# Reshaping an antibody against a Deinococcus GSKIP domain protein

The target, a GSKIP domain-containing protein from Deinococcus (possibly a single domain of it): MNVTRHFSDTRTPEGRVRFLLSSDRVQLRAEGKGWQHQSNHQSLEEAANFLAVVPNIPQRLYEQTLGDLEQQLAFAGAA

The starting antibody Fv: VH: QVQLVQSGAEVKKPGASVKVSCKAFGYTFADYNIHWVRQAPGQGLEWVGWINPYRGKTNYAQKFQGRVTMTRDTSISTAYMELSRLRSDDTAVYYCARRSLKTRALAIWGQGTMVTVSS VL: DIQMTQSPSSVSASVGDRVTIACRASESIGDQLNWYQQRPGKAPQLLIYAASFLESGVPSRFSGSGSGTDFTLTINSLQPEDFATYYCQQNYDGTLTFGGGTKLEIK

Modelled complex:
Amino acid sequence: MNVTRHFSDTRTPEGRVRFLLSSDRVQLRAEGKGWQHQSNHQSLEEAANFLAVVPNIPQRLYEQTLGDLEQQLAFAGAA
Amino acid sequence: QVQLVQSGAEVKKPGASVKVSCKAFGYTFADYNIHWVRQAPGQGLEWVGWINPYRGKTNYAQKFQGRVTMTRDTSISTAYMELSRLRSDDTAVYYCARRSLKTRALAIWGQGTMVTVSS
Amino acid sequence: DIQMTQSPSSVSASVGDRVTIACRASESIGDQLNWYQQRPGKAPQLLIYAASFLESGVPSRFSGSGSGTDFTLTINSLQPEDFATYYCQQNYDGTLTFGGGTKLEIK
């Protein structure tokens, strides 16, 4: 049974970027006005590294996403 | 100090091939694509393509499809670009470059490799 | 393919002048436009990313603006070291396309 959950979900006026975890993959979903992206990855690290090469993501959304990922990773490690 | 260091200048005849190397220092080589950009004398910058060093996947500009091959050797943190069936208008400086994570732009460049194709 | 058109192809200006360089994309690219400076005999250097963000270490006299299809690079109070060629570059569609360049000559 695959259970999909949000690892992070960033929303700004420019769009939305989600990292979704399941037992066997990480899904990267990004979207905004007039564009969207969806890809699957074997790990969170692979997905996070791939974020930098996804076309269309406006810079402010991208920077907020990096910040949210850092916070979520620090919380998971510290907690 | 993130750095890309390229191989030395090459002189080739039309019809030959050239292979330029780009050695990476100061970061985890597999984490970033290596882009290749060329510049003919007195001309502008032209993107050739990229290689993903982790899996070896490549993406070439359509103009170079069928003549360019990009490879890497992860054990020595080195990327390669080979251009075959050279002609005089392939004479150019060939740069390797890498994105920075913050900017997503080509913030890190090699010093360039001059390739001269002459009869 | 997304075409990038720069204008002018060259410009002459005096130290202290304000210079503006234009870049036009053939279709909307959002904010995915970078500016590079290339001094003679050197590799290009990143100046501006995502249309308007200044790269670390770049003097504040450089600025960028625009979105969609029309972009500008502005140099306020031109300095002698700003003699160079300037390129815009789109990063929107998974390929990288450079503008033709603008040569800035200081008079």

The site spans two helical stretches of the target, E45 to V53 and Q59 to L66, the P55 to P58 loop between them, and nearby H41 to S43. At the outset, VH R55 forms a salt bridge with target E46, VH R104 lies against target A52 and Y62, and VL Y92 hydrogen-bonds to target N56.

Antibody residues carry a VH or VL label and are numbered sequentially along each chain. All structures and substitution effects here are inferred from computer predictions, not measured. Each trial modifies the parent sequence, meaning the best design so far.

## 1. VH D31S + VH L101T + VL Y92W

What do these substitutions do to the strength of the complex? They are predicted to weaken it greatly.

In the parent, VH D31 grazes target N49, the VH L101 backbone hydrogen-bonds to target Y62, and VL Y92 engages target N56. The variant cannot be placed reliably on the target, so its contacts offer no explanation. The parent sequence stays.

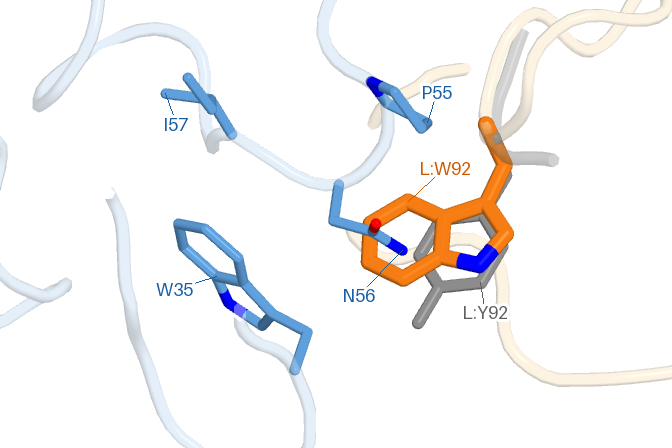
VL Y92W overlaid on the parent's pose, with the old side chain gray, the new one orange, and target W35, P55, N56 and I57 blue. Here and below, any dashes link polar atoms that lie close in one sampled model; a bond that most other predictions lack is treated as absent in the text.

## 2. VH D31S + VL Y92W

Is this pair an upgrade? Yes, a predicted upgrade, and it becomes the parent sequence.

Where tyrosine engaged only target N56, VL W92 spreads across N56, I57 and P58 and makes a backbone-to-backbone hydrogen bond with N56. The broader ring plausibly suits this loop. VH S31, like the aspartate, only brushes target N49. Omitting VH L101T is the sole difference from trial 1, so that substitution was harmful in this background.

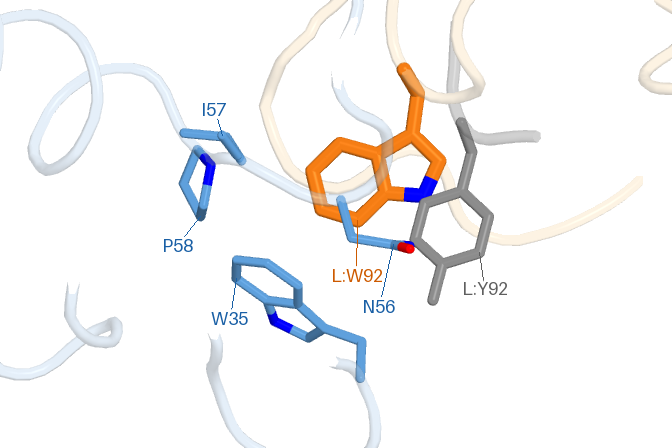
VL Y92W beside target W35, N56, I57 and P58.

## 3. VH R55D + VH R99I + VL Q32N

Is this variant worth synthesizing for tighter binding? No, it is expected to bind worse, so the parent stands.

VH R55D gives up the salt bridge to target E46 and puts a negative charge near that acid, a likely penalty. VH R99I trades a hydrogen bond to target Y62 for slight contact with A52. VL position 32 stays marginal with either amide.

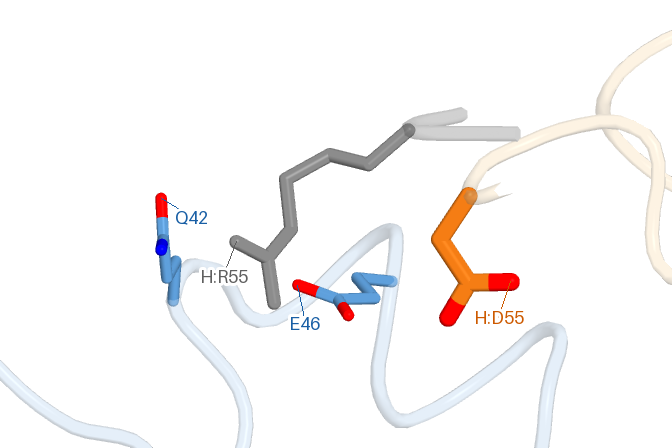
VH R55D near target Q42 and E46.

## 4. VH N33L + VH L101T + VL L96W

Tighter, looser or the same? Tighter, by prediction, and all three substitutions carry forward.

VH N33L exchanges hydrogen bonds to target N49 for packing against N49 and V53. VL W96 also reaches target V53, where leucine made no lasting contact. Covering this hydrophobic valine from both chains may explain the gain. VH T101 just skims target L66, as leucine did, so its harm in trial 1 apparently depends on the surrounding sequence.

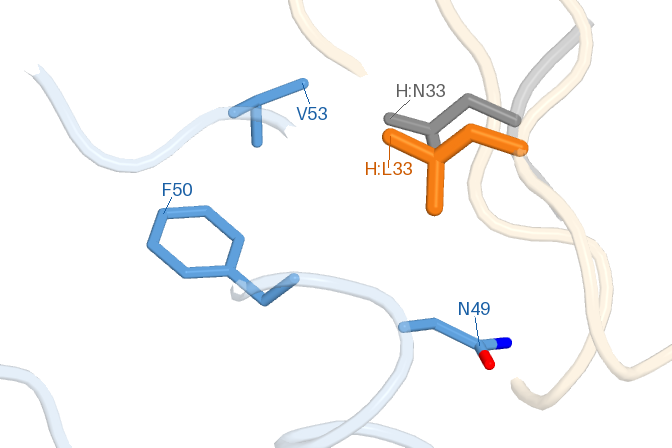
VH N33L with target N49, F50 and V53.

## 5. VH Y54R + VH R104Y + VL A50G

Is binding stronger or weaker? Much weaker in the prediction, with no dependable pose, and the parent is kept.

In the parent, VH R104 hydrogen-bonds to the target backbone at A52, V54 and I57, a network that tyrosine's single hydroxyl is unlikely to reproduce. The variant also removes the VH Y54 ring from target E45 and E46, and the VL A50 methyl from target Q59. Any of these could contribute.

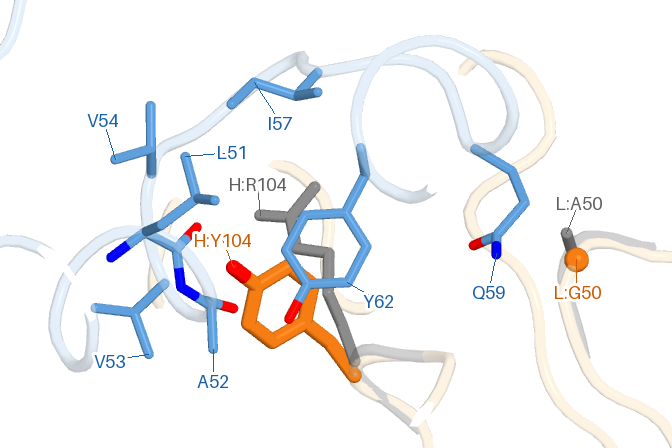
VH R104Y + VL A50G overlaid on the parent's pose, with target residues including A52, V54, I57, Q59 and Y62.

## 6. VH R99F + VL A50T + VL G94I

What happens to the strength of the complex? It is computed to fall sharply, leaving the parent in place.

Beforehand, VH R99 sits at the edge of target A52, Y62 and L66, VL A50 rests on target Q59, and VL G94 grazes target V53 and P55. A rigid ring and two branched side chains might crowd these spots, but no trustworthy pose emerges to confirm it.

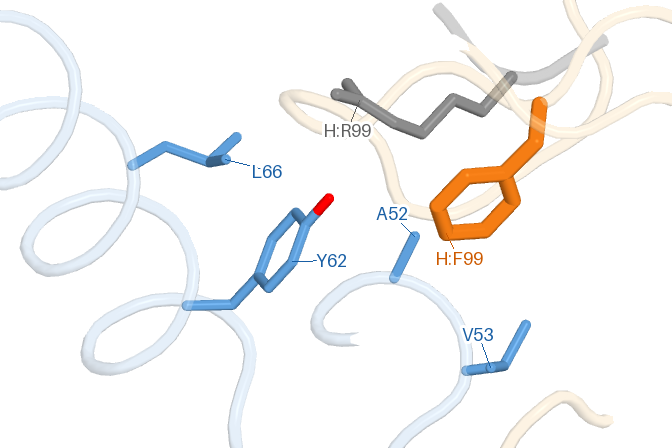
VH R99F overlaid on the parent's pose, near target A52, V53, Y62 and L66.

## 7. VH S31G + VH L33F + VH K102N

Is this set an upgrade? No, a large predicted downgrade, and it is dropped.

VH F33 keeps leucine's packing on target V53 but loses that on N49. The pose shifts, taking VH W50 off target F50 and breaking hydrogen bonds from VH N52 to target E46 and N49. Phenylalanine may be too bulky here. The other two positions keep their faint contacts, though that does not clear them.

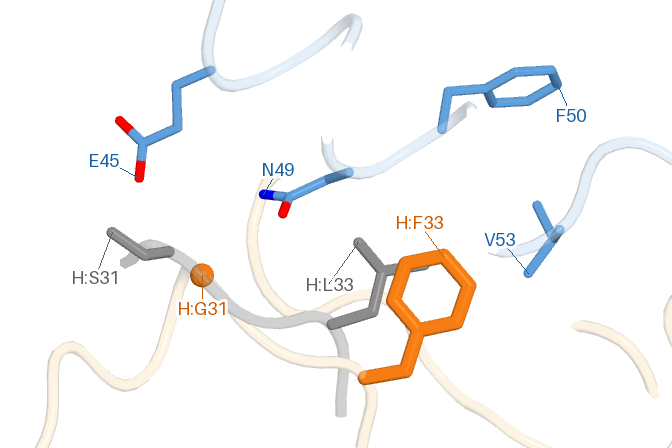
VH L33F + VH S31G with target E45, N49, F50 and V53.

## 8. VH K102N + VL A50T

Is this pair worth making for tighter binding? No, predicted binding is far worse, and the parent remains.

No reliable pose is found. In the parent, VH K102 lightly touches target Q59, Y62, E63 and L66, so asparagine may forfeit a loose attraction to E63. Threonine may also fit poorly where VL A50 meets target Q59. Each substitution has now appeared in two losing variants, never alone.

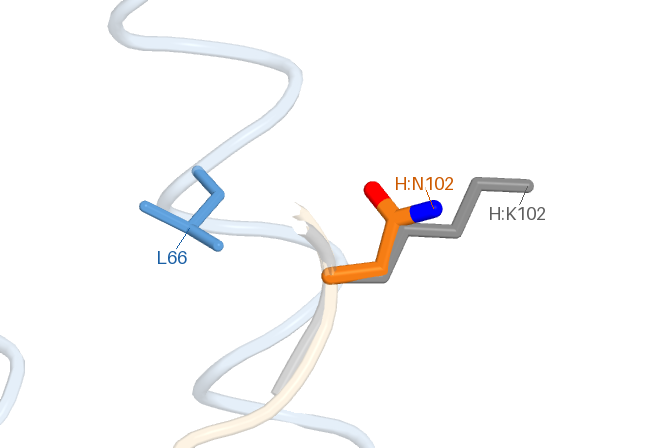
VH K102N overlaid on the parent's pose, near target L66.

## 9. VL A50Q + VL W96L

What is the verdict: tighter, looser or the same? Looser, as modelled, so neither substitution is kept.

The antibody adopts a different pose, with VL Q50 hydrogen-bonding to target N56 in place of alanine's packing on Q59. Returning VL W96 to leucine removes its contact with target V53, consistent with tryptophan having helped in trial 4.

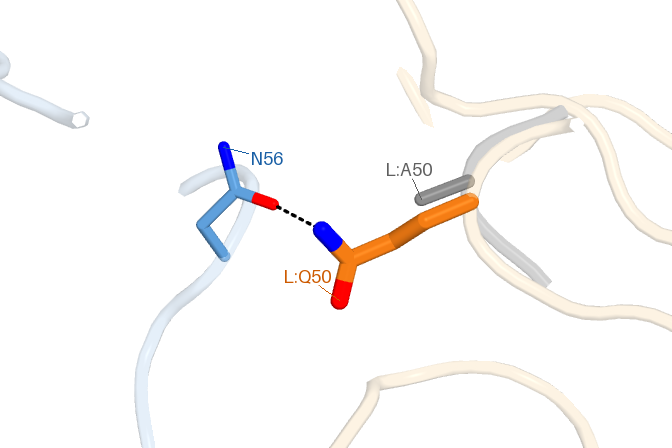
VL A50Q near target N56, with the parent overlaid on the new pose.

## 10. VH R55S + VH T103V + VL D31E

Stronger or weaker? Predicted binding is much weaker, and the parent holds.

VH S55 still touches target E46 but cannot form arginine's salt bridge, and the packing on target Q42 disappears. That seems the likeliest cost, and a new salt bridge from VH K102 to target E70 does not rescue the variant. VH V103 remains peripheral, while VL E31 loses aspartate's slight contact with target P58 and Q59.

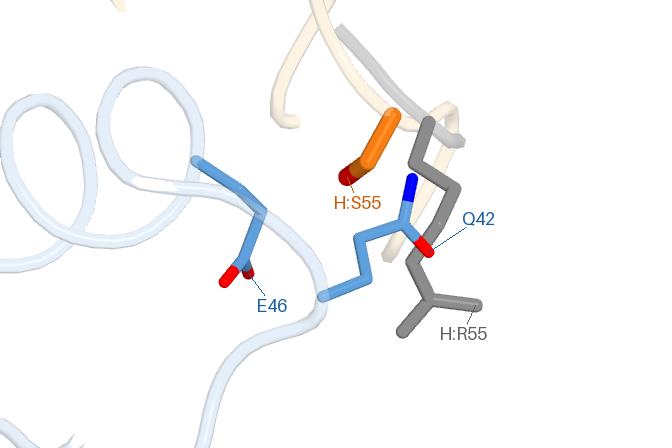
VH R55S beside target Q42 and E46.

## 11. VH R55Y + VH K57S + VL D93N

What does this trio do to the complex? It weakens it severely in the prediction and is set aside.

Two positive charges vanish from around target E46: its salt-bridge partner VH R55 and the more peripheral VH K57. VL D93 only grazed target P55. Lost charge pairing is a reasonable guess, but the variant has no credible pose to inspect.

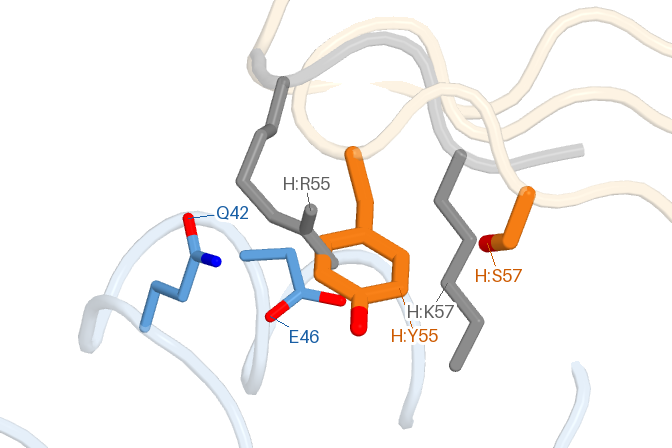
VH R55Y + VH K57S with target Q42 and E46.

## 12. VH R99I + VL F53K + VL G94E

Is this combination an upgrade? Yes, a computed upgrade, and the new parent sequence.

VH I99 packs against target A52, which arginine only brushed, pairing two nonpolar side chains. VL K53 forms a salt bridge with target E63, where phenylalanine had no stable contact. VL E94 stays marginal near target P55.

The pose shifts, bringing VH S31 onto target E45 and E46 while VH L33 leaves target N49. Credit cannot be divided, especially since VH R99I also appeared in losing trial 3.

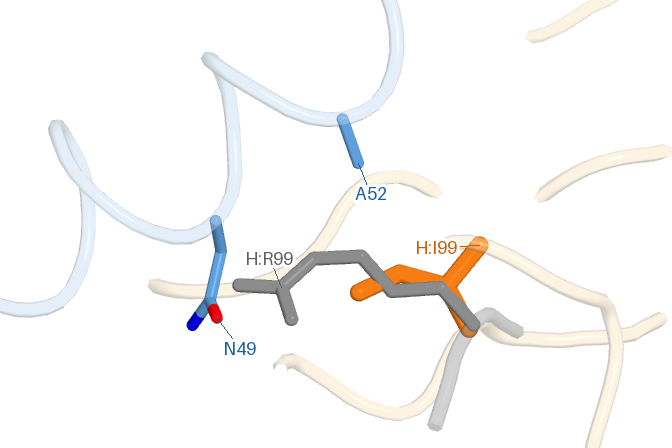
VH R99I near target N49 and A52, with the previous parent overlaid on the new pose.

## 13. VH A30T + VL I29V + VL D93S

Is this variant worth synthesizing for a tighter grip? Probably not. Predicted binding looks unchanged, and the parent stays.

VH T30 hydrogen-bonds to target Q42, which alanine hardly reached. VL position 29 still has no lasting target contact, and VL position 93 still skims target P55. The new hydrogen bonds may simply replace ones to water.

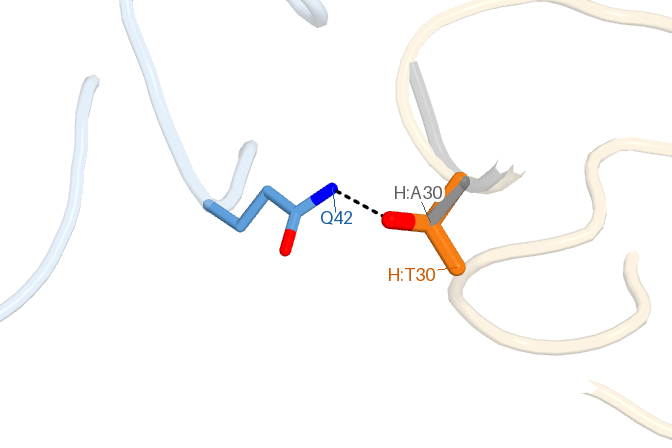
VH A30T beside target Q42.

## 14. VH A30T + VH L33P + VH T101I

Tighter, looser or the same? About the same by prediction, so the parent is retained.

VH T30 again bonds to target Q42. VH P33 preserves leucine's packing on target F50 and V53 and adds N49. VH T101I swaps a hydrogen bond to target N49 for packing on A48, while keeping the contacts with Y62 and L66. The gains and losses may cancel.

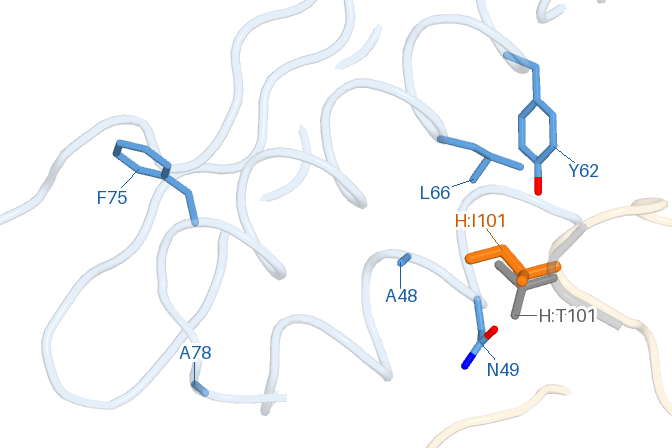
VH T101I among target residues including A48, N49, Y62 and L66.

## 15. VH R98L + VH T101Y + VH R104K

Which word fits, stronger or weaker? Weaker, by a wide predicted margin, and the variant is discarded.

VH K104 still packs on target A52 and Y62 but loses arginine's hydrogen bonds to Q59 and the I57 backbone, suggesting that charge alone is insufficient. VH Y101 touches more of the target than threonine did, including A48 and L69, without saving the variant. VH position 98 has no steady target contact either way, though it could affect the loop's shape.

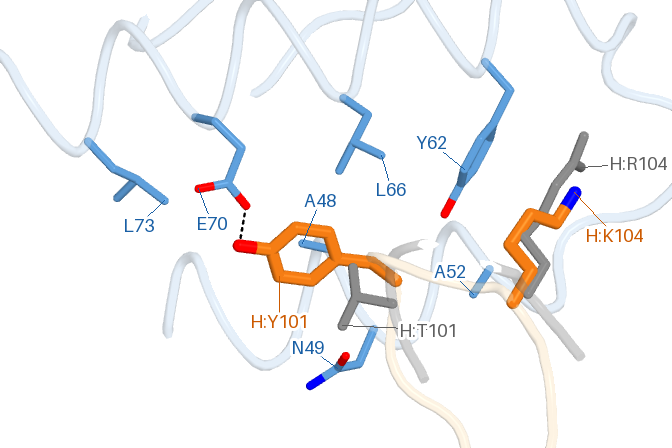
VH T101Y + VH R104K with target residues including A48, N49, A52, Y62 and L66.

## What this target wants from a binder

The best design comes from trial 12: VH: QVQLVQSGAEVKKPGASVKVSCKAFGYTFASYLIHWVRQAPGQGLEWVGWINPYRGKTNYAQKFQGRVTMTRDTSISTAYMELSRLRSDDTAVYYCARISTKTRALAIWGQGTMVTVSS VL: DIQMTQSPSSVSASVGDRVTIACRASESIGDQLNWYQQRPGKAPQLLIYAASKLESGVPSRFSGSGSGTDFTLTINSLQPEDFATYYCQQNWDETWTFGGGTKLEIK

It carries VH D31S + N33L + R99I + L101T and VL F53K + Y92W + G94E + L96W. Its interface is confidently modelled, and it is predicted to bind far better than the start.

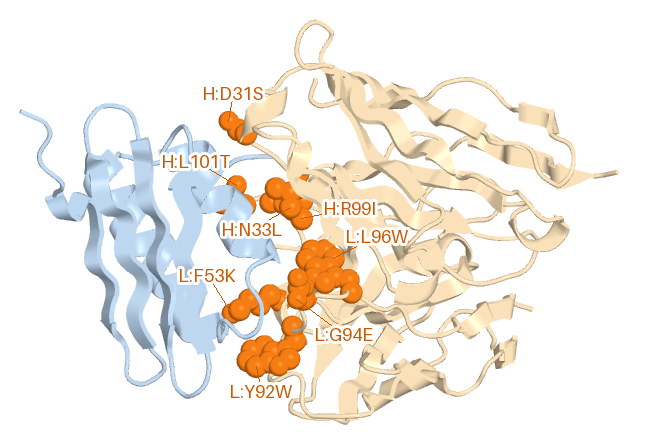
The final complex, with the target pale blue, the antibody pale orange, and side chains that differ from the start as orange spheres.

The predictions favor a hydrophobic center, with VH L33, VH W50 and VL W96 around target V53 and VH I99 on target A52. Beside it, the broad aromatic VL W92 covers target N56 and I57.

They also favor well-placed polar partners. VH R104 bonds to target Q59 and the I57 backbone, and VL K53 pairs with target E63. Compact VH S31, VH N52 and VH T101 hydrogen-bond to target E45, E46 and N49, respectively.

The predictions argue against replacing VH R104, even with lysine, or changing the small VL A50 beside target Q59. Every variant lacking VH R55 also loses, although its salt bridge is not among the final design's main contacts. These warnings all come from combined substitutions, so treat them as tendencies. Extra hydrogen bonds at the rim, such as those to target Q42, come with no clear predicted gain.